User: The target is a YCII-related domain-containing protein from Nocardioides.

Target sequence: MNFLLLLGGPDHHDRWDALSKDERDQAHADFIAFEKALVERGTRLAGDAVGRPETARTIHTDGTVTEGPFAESVEQLGGFILIDVPTIDDATELADLLPKRFATEIRPCLEVKLS

Starting antibody Fv, with heavy (HC) and light (LC) chains each numbered sequentially: VH: QVQLQESGPGLVKPSETLSLTCTVSGGSINSDGVTWGWIRQPPGKGLEWIGSIHSSGFKNYNPSLKSRVTISVDTSKNQFSLKMNSMTAADTAVYYCAREDYYLGPKNKGLPYKVFAYWGQGTLVTVSS VL: QSALTQPPSVSGAPGQRVAISCTGSSADSFYFGDEHWYQQLPRTAPKLLIYGDDNRPSGVPDRFSGSQSGTSASLVITGLQPEDEADYFCQSVGFLSSLEVFGTGTKVTVL

Here is the predicted structure of the unmutated complex.
């Protein structure tokens, strides 16, 4: 099953930029632990870091375009990882290895067939 | 002492498929915690990562090349391979195989860093009619 | 997919200090993940020179050092020597993407 991991939190980009060396080293170790565990339990399908909220554009349902993210978003998205693992419990155990400074949302994908 | 050696044709015709093999000696392709990569360098230009493979079958490709690249492992021959379809003159380059290891940082924490630690000597592939 | 930006060349006299910059996205420090440097002598394969911020593999002289600040990183060569004349490439390995991106390369010339 595919699961979307969304990493972020309040003031995410400013908080990340302000990390000390020790805090960055701990985040590094956590990302490596996640990668090592994932390779043995499933597959990483995609992942990337995303830009600051002000770099976004939103096309609204009335067709207007604004700078910035969705108006309903209260937390900043910092990045995402798409994984293929057997169950949501597997995805949750893997996500728990990611740096604790992130809020990580684990969302099952519907895997809609297009053919 | 791990050694890598590229083998394959030095000349490929336009639109044809490149097939290269990297033979690993002095170590196993199934070594724990390593991945195997292909990197190319056009003459007089920089390095471009093509893709990497773990012996479990996990693959990671450069998105700009992904549609025409396949990397595979043959554990019985201790080899990994590159196939690249639809070759053009722009694909003329030296092709390197390499092993990617986790090196520990000697700073007090011993952090692991993923690096291309071992490189083959490279093989020139020319795409010419 | 985009290469990391490096100056095409730098030069210095023997004994001088040179620095090579490596820049990814100026908007997001996440982009750099881990950063490494490779030295390529003429007609040879690249060789790992600096990994992470400032780790040197065995055999690399301590006149080579690295640093990272925000969205950029730097390789510094102090006490420049004639054998340091080579091409130098930075590399990033993204924590989220696992993509491996090399820099455009910098030729160091010793005057």
């Amino acid at each position: 099953m595919n699961f979307l991991l969304l990493l972020g939190g309040p003031d995410h980009h400013d908080r990340w930029d302000a990390l000390s060396k020790d805090e960055r080293d701990q985040a590094h170790a956590d990302f490596i632990a996640f990668e090592k565990a994932l390779v043995e339990r499933g597959t990483r399908l995609a992942g990337d870091a995303v830009g600051r909220p002000e770099t976004a554009r939103t096309i609204h349902t009335d067709g207007t375009v604004t700078e910035g993210p969705f108006a309903e978003s209260v937390e900043q998205l910092g990045g995402f990882i798409l994984i293929d693992v057997p169950t949501i419990d597997d995805a949750t155990e893997l996500a728990d290895l990611l740096p604790k400074r992130f809020a990580t949302e684990i969302r099952p994908c519907l895997e809609v067939k297009l053919s | 002492q791990v050694q890598l050696q590229e083998s394959g044709p030095g000349l490929v015709k336009p639109s044809e498929t490149l097939s290269l093999t990297c033979t690993v000696s002095g170590g196993s392709i199934n070594s724990d915690g390593v991945t195997w990569g292909w990197i190319r360098q056009p003459p007089g230009k920089g390095l471009e990562w093509i893709g990497s493979i773990h012996s479990s079958g996990f693959k990671n490709y450069n998105p700009s090349l992904k549609s025409r690249v396949t990397i595979s492992v043959d554990t019985s021959k201790n080899q990994f391979s590159l196939k690249m379809n639809s070759m053009t003159a722009a694909d003329t380059a030296v092709y390197y195989c390499a092993r990617e290891d986790y090196y520990l940082g000697p700073k007090n924490k011993g952090l692991p860093y993923k690096v291309f630690a071992y490189w083959g000597q490279g093989t020139l592939v020319t795409v010419s009619s | 997919q985009s290469a990391l930006t490096q100056p095409p060349s730098v030069s210095g006299a023997p004994g001088q200090r040179v620095a090579i910059s490596c820049t990814g996205s100026s908007a997001d420090s996440f982009y750099f993940g881990d950063e490494h440097w490779y030295q390529q002598l003429p007609r040879t394969a690249p060789k790992l020179l600096i990994y992470g911020d400032d780790n040197r593999p065995s055999g690399v002289p301590d006149r080579f050092s690295g640093s990272q600040s925000g969205t950029s990183a730097s390789l510094v060569i102090t006490g420049l020597q004639p054998e340091d004349e080579a091409d130098y490439f930075c590399q990033s390995v993204g924590f989220l993407s696992s993509l491996e991106v090399f820099g455009t390369g910098t030729k160091v010339t010793v005057l």

Advisor: All structures and outcomes here are predicted rather than measured, so real binding may differ.

User: The first candidate combines HC Pro112→Gly and LC Asp53→Ser. The proline touches target Ile32 and His28, while the aspartate grazes target Lys21. What happens?

Advisor: Predicted binding is weaker. Glycine keeps a backbone hydrogen bond to target His28 but loses Ile32, and serine finds no steady partner. Removing the proline ring may cost both packing and loop rigidity.

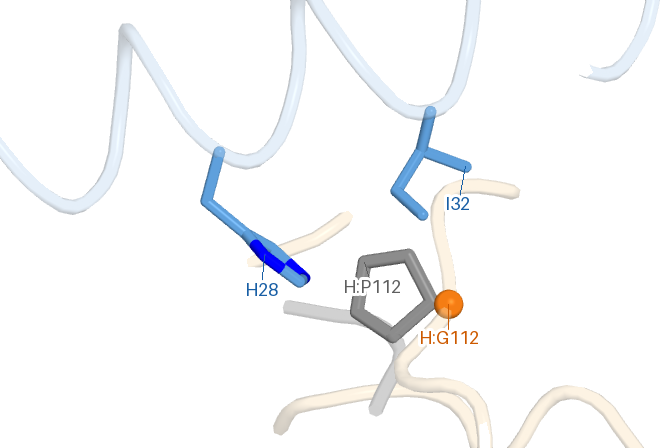
HC Pro112→Gly, with the old side chain gray, the new orange, and target His28 and Ile32 blue. Here and below, any dashes link polar atoms that lie close in one sampled model; the discussion ignores those that don't recur across predictions.

User: What about HC Tyr102→Lys with LC Phe30→Leu? The tyrosine lies against target Ile32 and Lys36, the phenylalanine against target Trp16, Ala49 and Phe102.

Advisor: The predicted loss is large. No reliable binding arrangement emerges, so explanations are tentative: two aromatic rings disappear, and the new lysine could repel target Lys36.

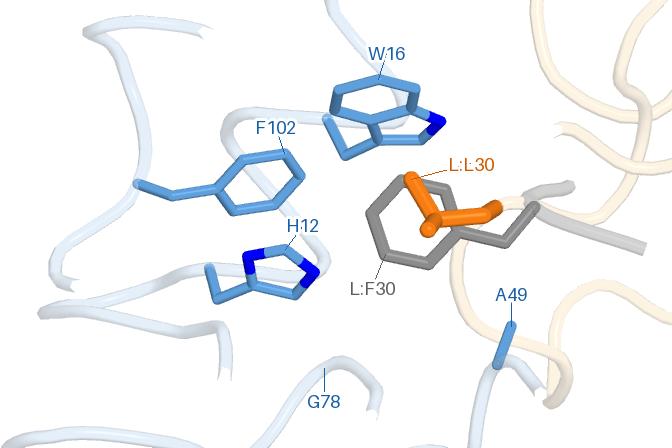
LC Phe30→Leu with target Trp16, Ala49 and Phe102.

User: And HC Leu111→Phe alone, where leucine rests on target Asp25 and Ala29?

Advisor: This weakens predicted binding, and the antibody cannot be placed with confidence. The ring may be too bulky for this spot on the target helix.

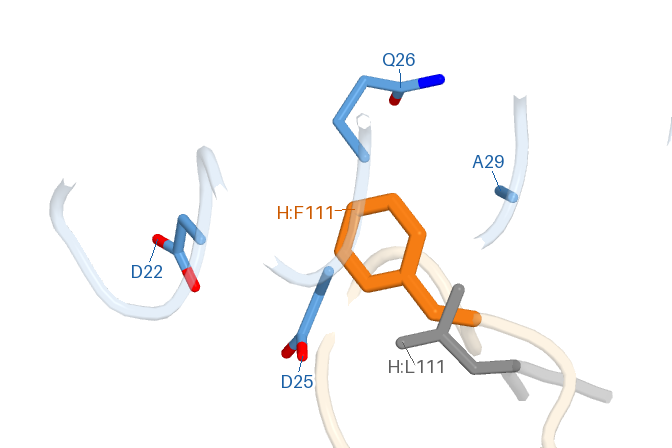
HC Leu111→Phe with target Asp22, Asp25, Gln26 and Ala29.

User: HC Tyr102 touches target Ile32 and Lys36, and HC Tyr113 touches target His28. How do HC Tyr102→Arg and HC Tyr113→Asn fare?

Advisor: Predicted binding is much weaker, so the starting sequence remains the working design. There are no dependable contacts to read. Both positive replacements for HC Tyr102 accompany large losses, suggesting its ring matters, though neither is tested alone.

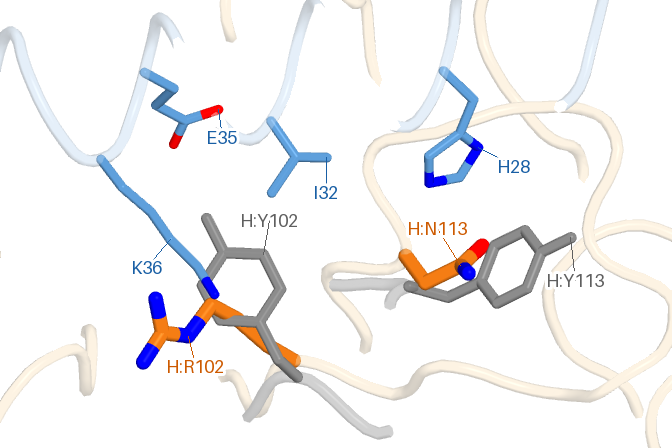
HC Tyr102→Arg and HC Tyr113→Asn laid onto the working design's pose, with target His28, Ile32, Glu35 and Lys36.

User: Next are HC His54→Tyr and HC Gly110→Lys. The histidine meets target Val39; the glycine has no steady contact.

Advisor: They give a predicted gain, and both enter the working design. Tyrosine retains target Val39 and hydrogen-bonds to Glu35, while lysine finds no lasting partner. The longer reach of tyrosine's hydroxyl is a plausible reason, though the mutations are not separated.

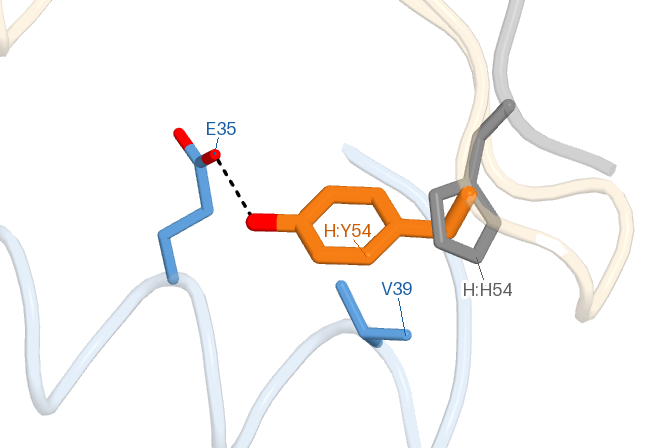
HC His54→Tyr with target Glu35 and Val39.

User: What does LC Gly94→His do? That glycine also lacks a steady target contact.

Advisor: Predicted binding is stronger, and the histidine is kept. It only brushes target Asp48 and Ala49, but LC Tyr31 and LC Phe32 gain hydrogen bonds to target Gly78 and His28, respectively. The benefit may come from settling the neighboring loop.

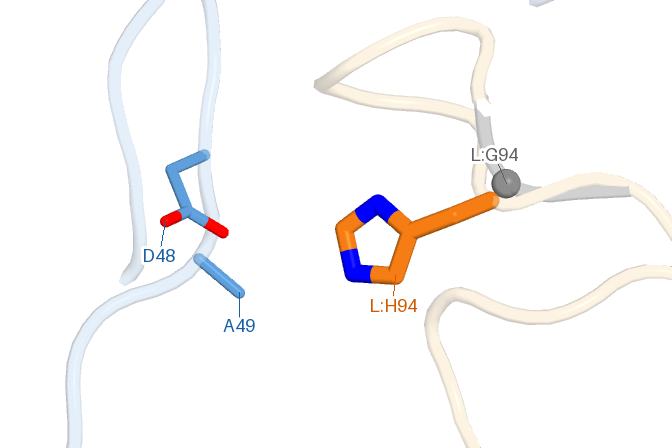
LC Gly94→His with target Asp48 and Ala49.

User: Consider HC Phe58→Ser, HC Leu111→Pro and LC Leu96→Phe. HC Phe58 covers target Leu38, Val39, Gly42 and Thr43, and HC Leu111 touches target Asp25. LC Leu96 sits among target Phe31, Asp48, Ala49, Gly79 and Ile81.

Advisor: Together they bring a predicted loss. Serine keeps only target Val39, proline shifts to target Ala29, and the new phenylalanine reaches target Leu7 and Phe102 while losing Ile81. Giving up the broad hydrophobic cover of HC Phe58 may outweigh any benefit elsewhere.

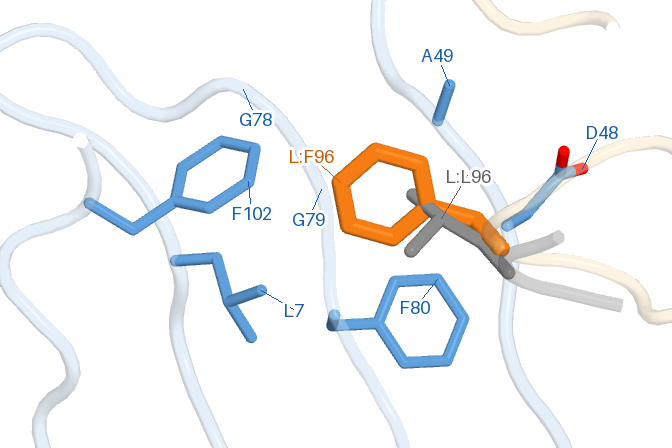
LC Leu96→Phe with target Leu7, Asp48, Ala49, Gly79 and Phe102.

User: How about HC Lys114→Leu with LC Phe30→Arg? The lysine forms a salt bridge with target Glu35, and the phenylalanine now leans on target His13 and Trp16.

Advisor: Binding is predicted to weaken. Arginine adds a hydrogen bond to target His13 and a salt bridge to Asp17, although it approaches the target's positive Arg52. Leucine merely grazes target Ile32 and cannot pair with Glu35, which may be the greater cost.

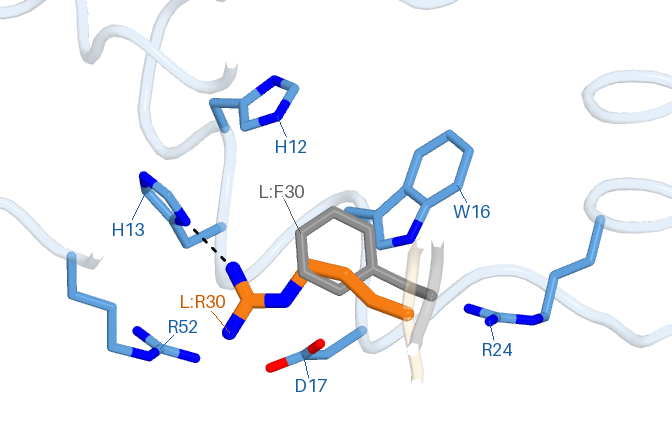
LC Phe30→Arg with target His13, Trp16, Asp17 and Arg52.

User: Take HC Pro112→Asp, LC His94→Asn and LC Ser97→Gln. Proline rests on target Ala29 and Ile32, histidine skims target Asp48 and Ala49, and serine skims target Arg44, Gly47 and Asp48.

Advisor: This candidate shows a large predicted loss. Aspartate pairs with target Lys36 and glutamine hydrogen-bonds to target Asp48, but asparagine has no steady contact and LC Phe30 loses target Trp16. The new polar links apparently cannot replace the lost packing.

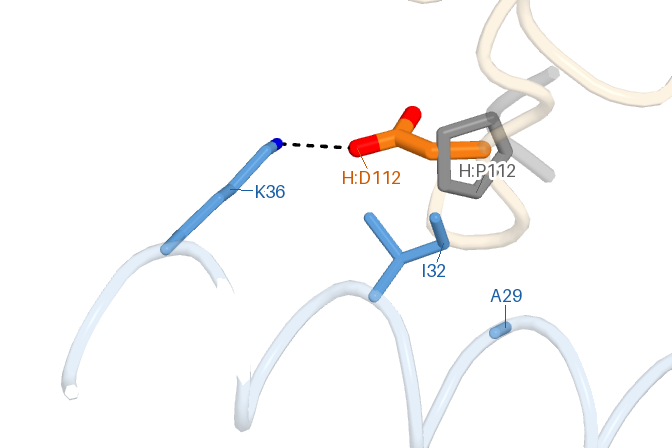
HC Pro112→Asp with target Ala29, Ile32 and Lys36.

User: What if HC Leu111→Phe comes with HC Lys114→Arg? Leucine contacts target Asp25, and lysine pairs with target Glu35.

Advisor: Predicted binding is far weaker, with no trustworthy complex to explain why. The phenylalanine is already unfavorable alone, and arginine, despite keeping the charge, may fit differently from lysine.

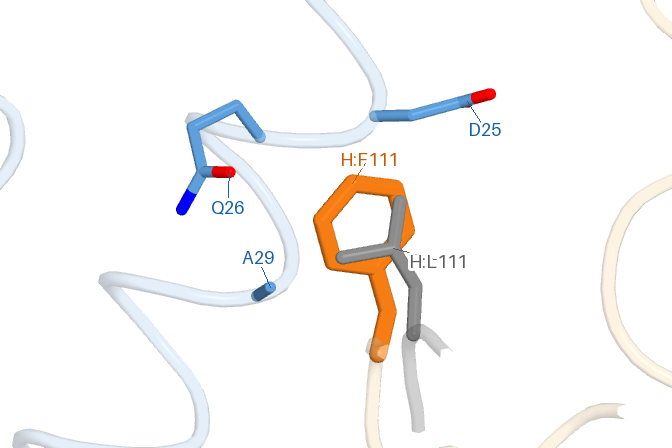
HC Leu111→Phe with target Asp25, Gln26 and Ala29.

User: And LC Asp34→Ser with LC Leu96→Phe? The aspartate pairs with target Lys21 but lies near target Asp25. The leucine occupies the pocket around target Phe31 and Ala49.

Advisor: The pair yields a predicted gain and joins the working design. Serine hydrogen-bonds to target Asp25, replacing a close approach of two negative charges, and phenylalanine again extends to target Leu7 and Phe102. Reduced repulsion and a fuller pocket could both contribute.

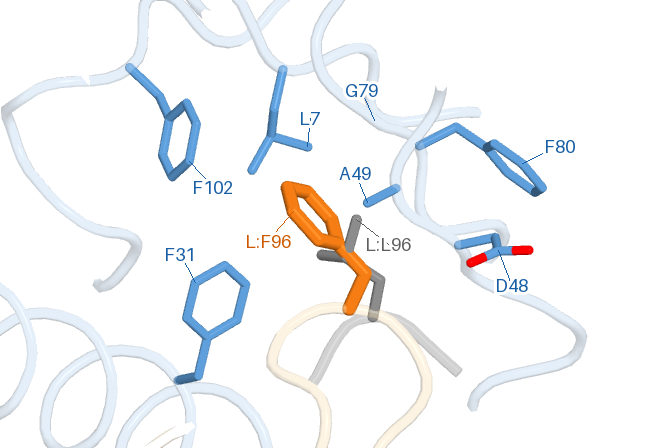
LC Leu96→Phe with target Leu7, Phe31, Ala49 and Phe102.

User: Another candidate has HC Leu111→Pro, LC Val93→Tyr and LC Ser98→Gly. Leucine touches target Asp25 and Gln26, valine touches target His28, and serine hydrogen-bonds to target Glu35 and Arg44.

Advisor: Here predicted binding is weaker. Proline meets target Asp25 and Ala29, and tyrosine stays on target His28. Glycine loses both hydrogen bonds, and HC Asn60 also lets go of target Glu35, so a thinner polar network is a likely cause.

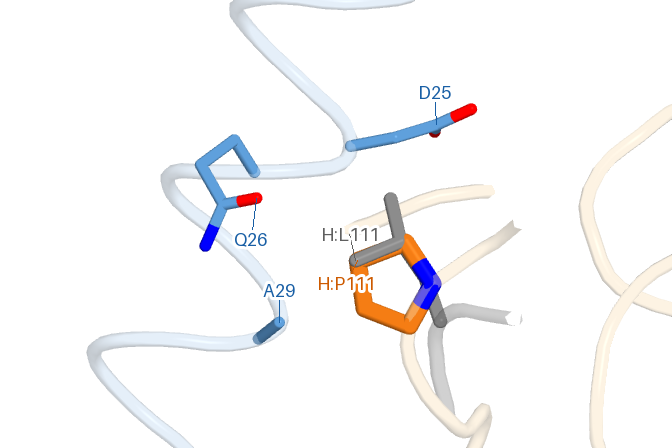
HC Leu111→Pro with target Asp25, Gln26 and Ala29.

User: What of HC Asp32→Arg with HC Phe58→Ser? The aspartate has no stable contact, while the phenylalanine spans target Glu35, Leu38, Val39, Gly42 and Thr43.

Advisor: The result is a predicted loss. Arginine scarcely reaches target Glu40, and serine only brushes target Val39 and Gly42. Both candidates with this serine lose ground, suggesting that the patch needs a large nonpolar face.

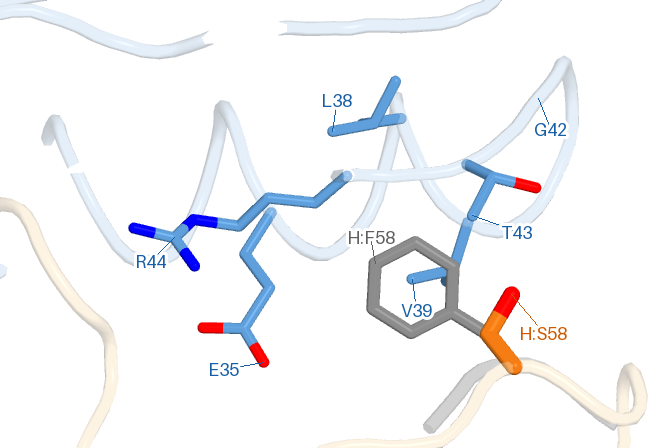
HC Phe58→Ser with target Glu35, Leu38, Val39, Gly42 and Thr43.

User: How do HC Ser56→Thr, HC Leu111→Pro and LC Phe30→Arg do together? Serine grazes target Val39, leucine contacts target Asp25 and Gln26, and phenylalanine touches target Asp17, with a backbone hydrogen bond to Trp16.

Advisor: Predicted binding is stronger, and all three are kept. Threonine sits against target Val39, and arginine bonds with target His13 and Asp17. Proline makes only light contact, but HC Lys107 and HC Lys110 gain salt bridges to target Asp22 and Asp30, respectively, perhaps through a reshaped loop. The proline and arginine also appear in losing candidates, so their value may depend on accompanying mutations.

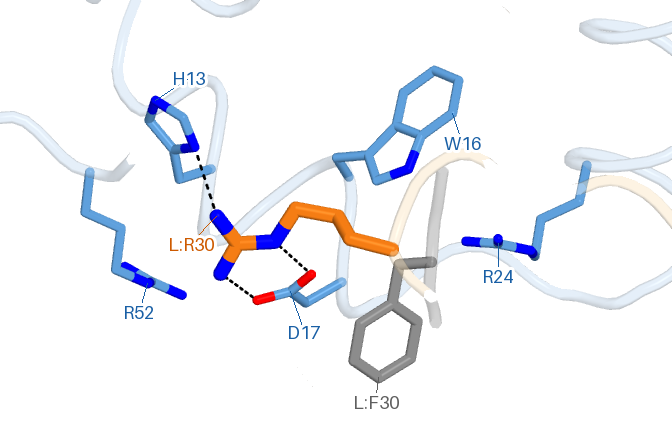
LC Phe30→Arg with target His13, Trp16, Asp17, Arg24 and Arg52.

User: Which design comes out best overall?

Advisor: The current working design, whose predicted binding is far stronger than at the start. It carries HC His54→Tyr, Ser56→Thr, Gly110→Lys and Leu111→Pro, plus LC Phe30→Arg, Asp34→Ser, Gly94→His and Leu96→Phe.

Its sequence: VH: QVQLQESGPGLVKPSETLSLTCTVSGGSINSDGVTWGWIRQPPGKGLEWIGSIYSTGFKNYNPSLKSRVTISVDTSKNQFSLKMNSMTAADTAVYYCAREDYYLGPKNKKPPYKVFAYWGQGTLVTVSS VL: QSALTQPPSVSGAPGQRVAISCTGSSADSRYFGSEHWYQQLPRTAPKLLIYGDDNRPSGVPDRFSGSQSGTSASLVITGLQPEDEADYFCQSVHFFSSLEVFGTGTKVTVL

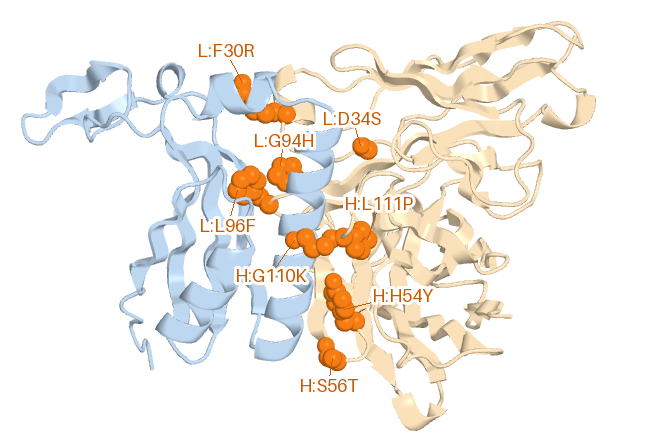
The final complex, with the target pale blue, the binder pale orange and the changed side chains as orange spheres.

User: What does this target want from a binder?

Advisor: The predictions favor aromatic rings on its nonpolar patches: HC Tyr54 and HC Phe58 around target Val39, HC Tyr102 on target Ile32, and LC Phe95 and LC Phe96 around target Phe31.

They also favor complementary partners for its acidic residues. Target Glu35 takes a positive charge from HC Lys114 and hydrogen bonds from HC Tyr54, HC Asn60 and LC Ser98. Target Asp17, Asp22 and Asp30 pair with LC Arg30, HC Lys107 and HC Lys110, while neutral LC Ser34 suits target Asp25. HC Pro112 and LC His94 may help shape the loops.

The predictions argue against phenylalanine at HC 111, positive charge at HC 102, serine at HC 58, replacing HC Pro112, and removing partners of target Glu35. Because most mutations come in groups, the clearest single-position lessons are to prefer histidine over glycine at LC 94 and to avoid phenylalanine at HC 111.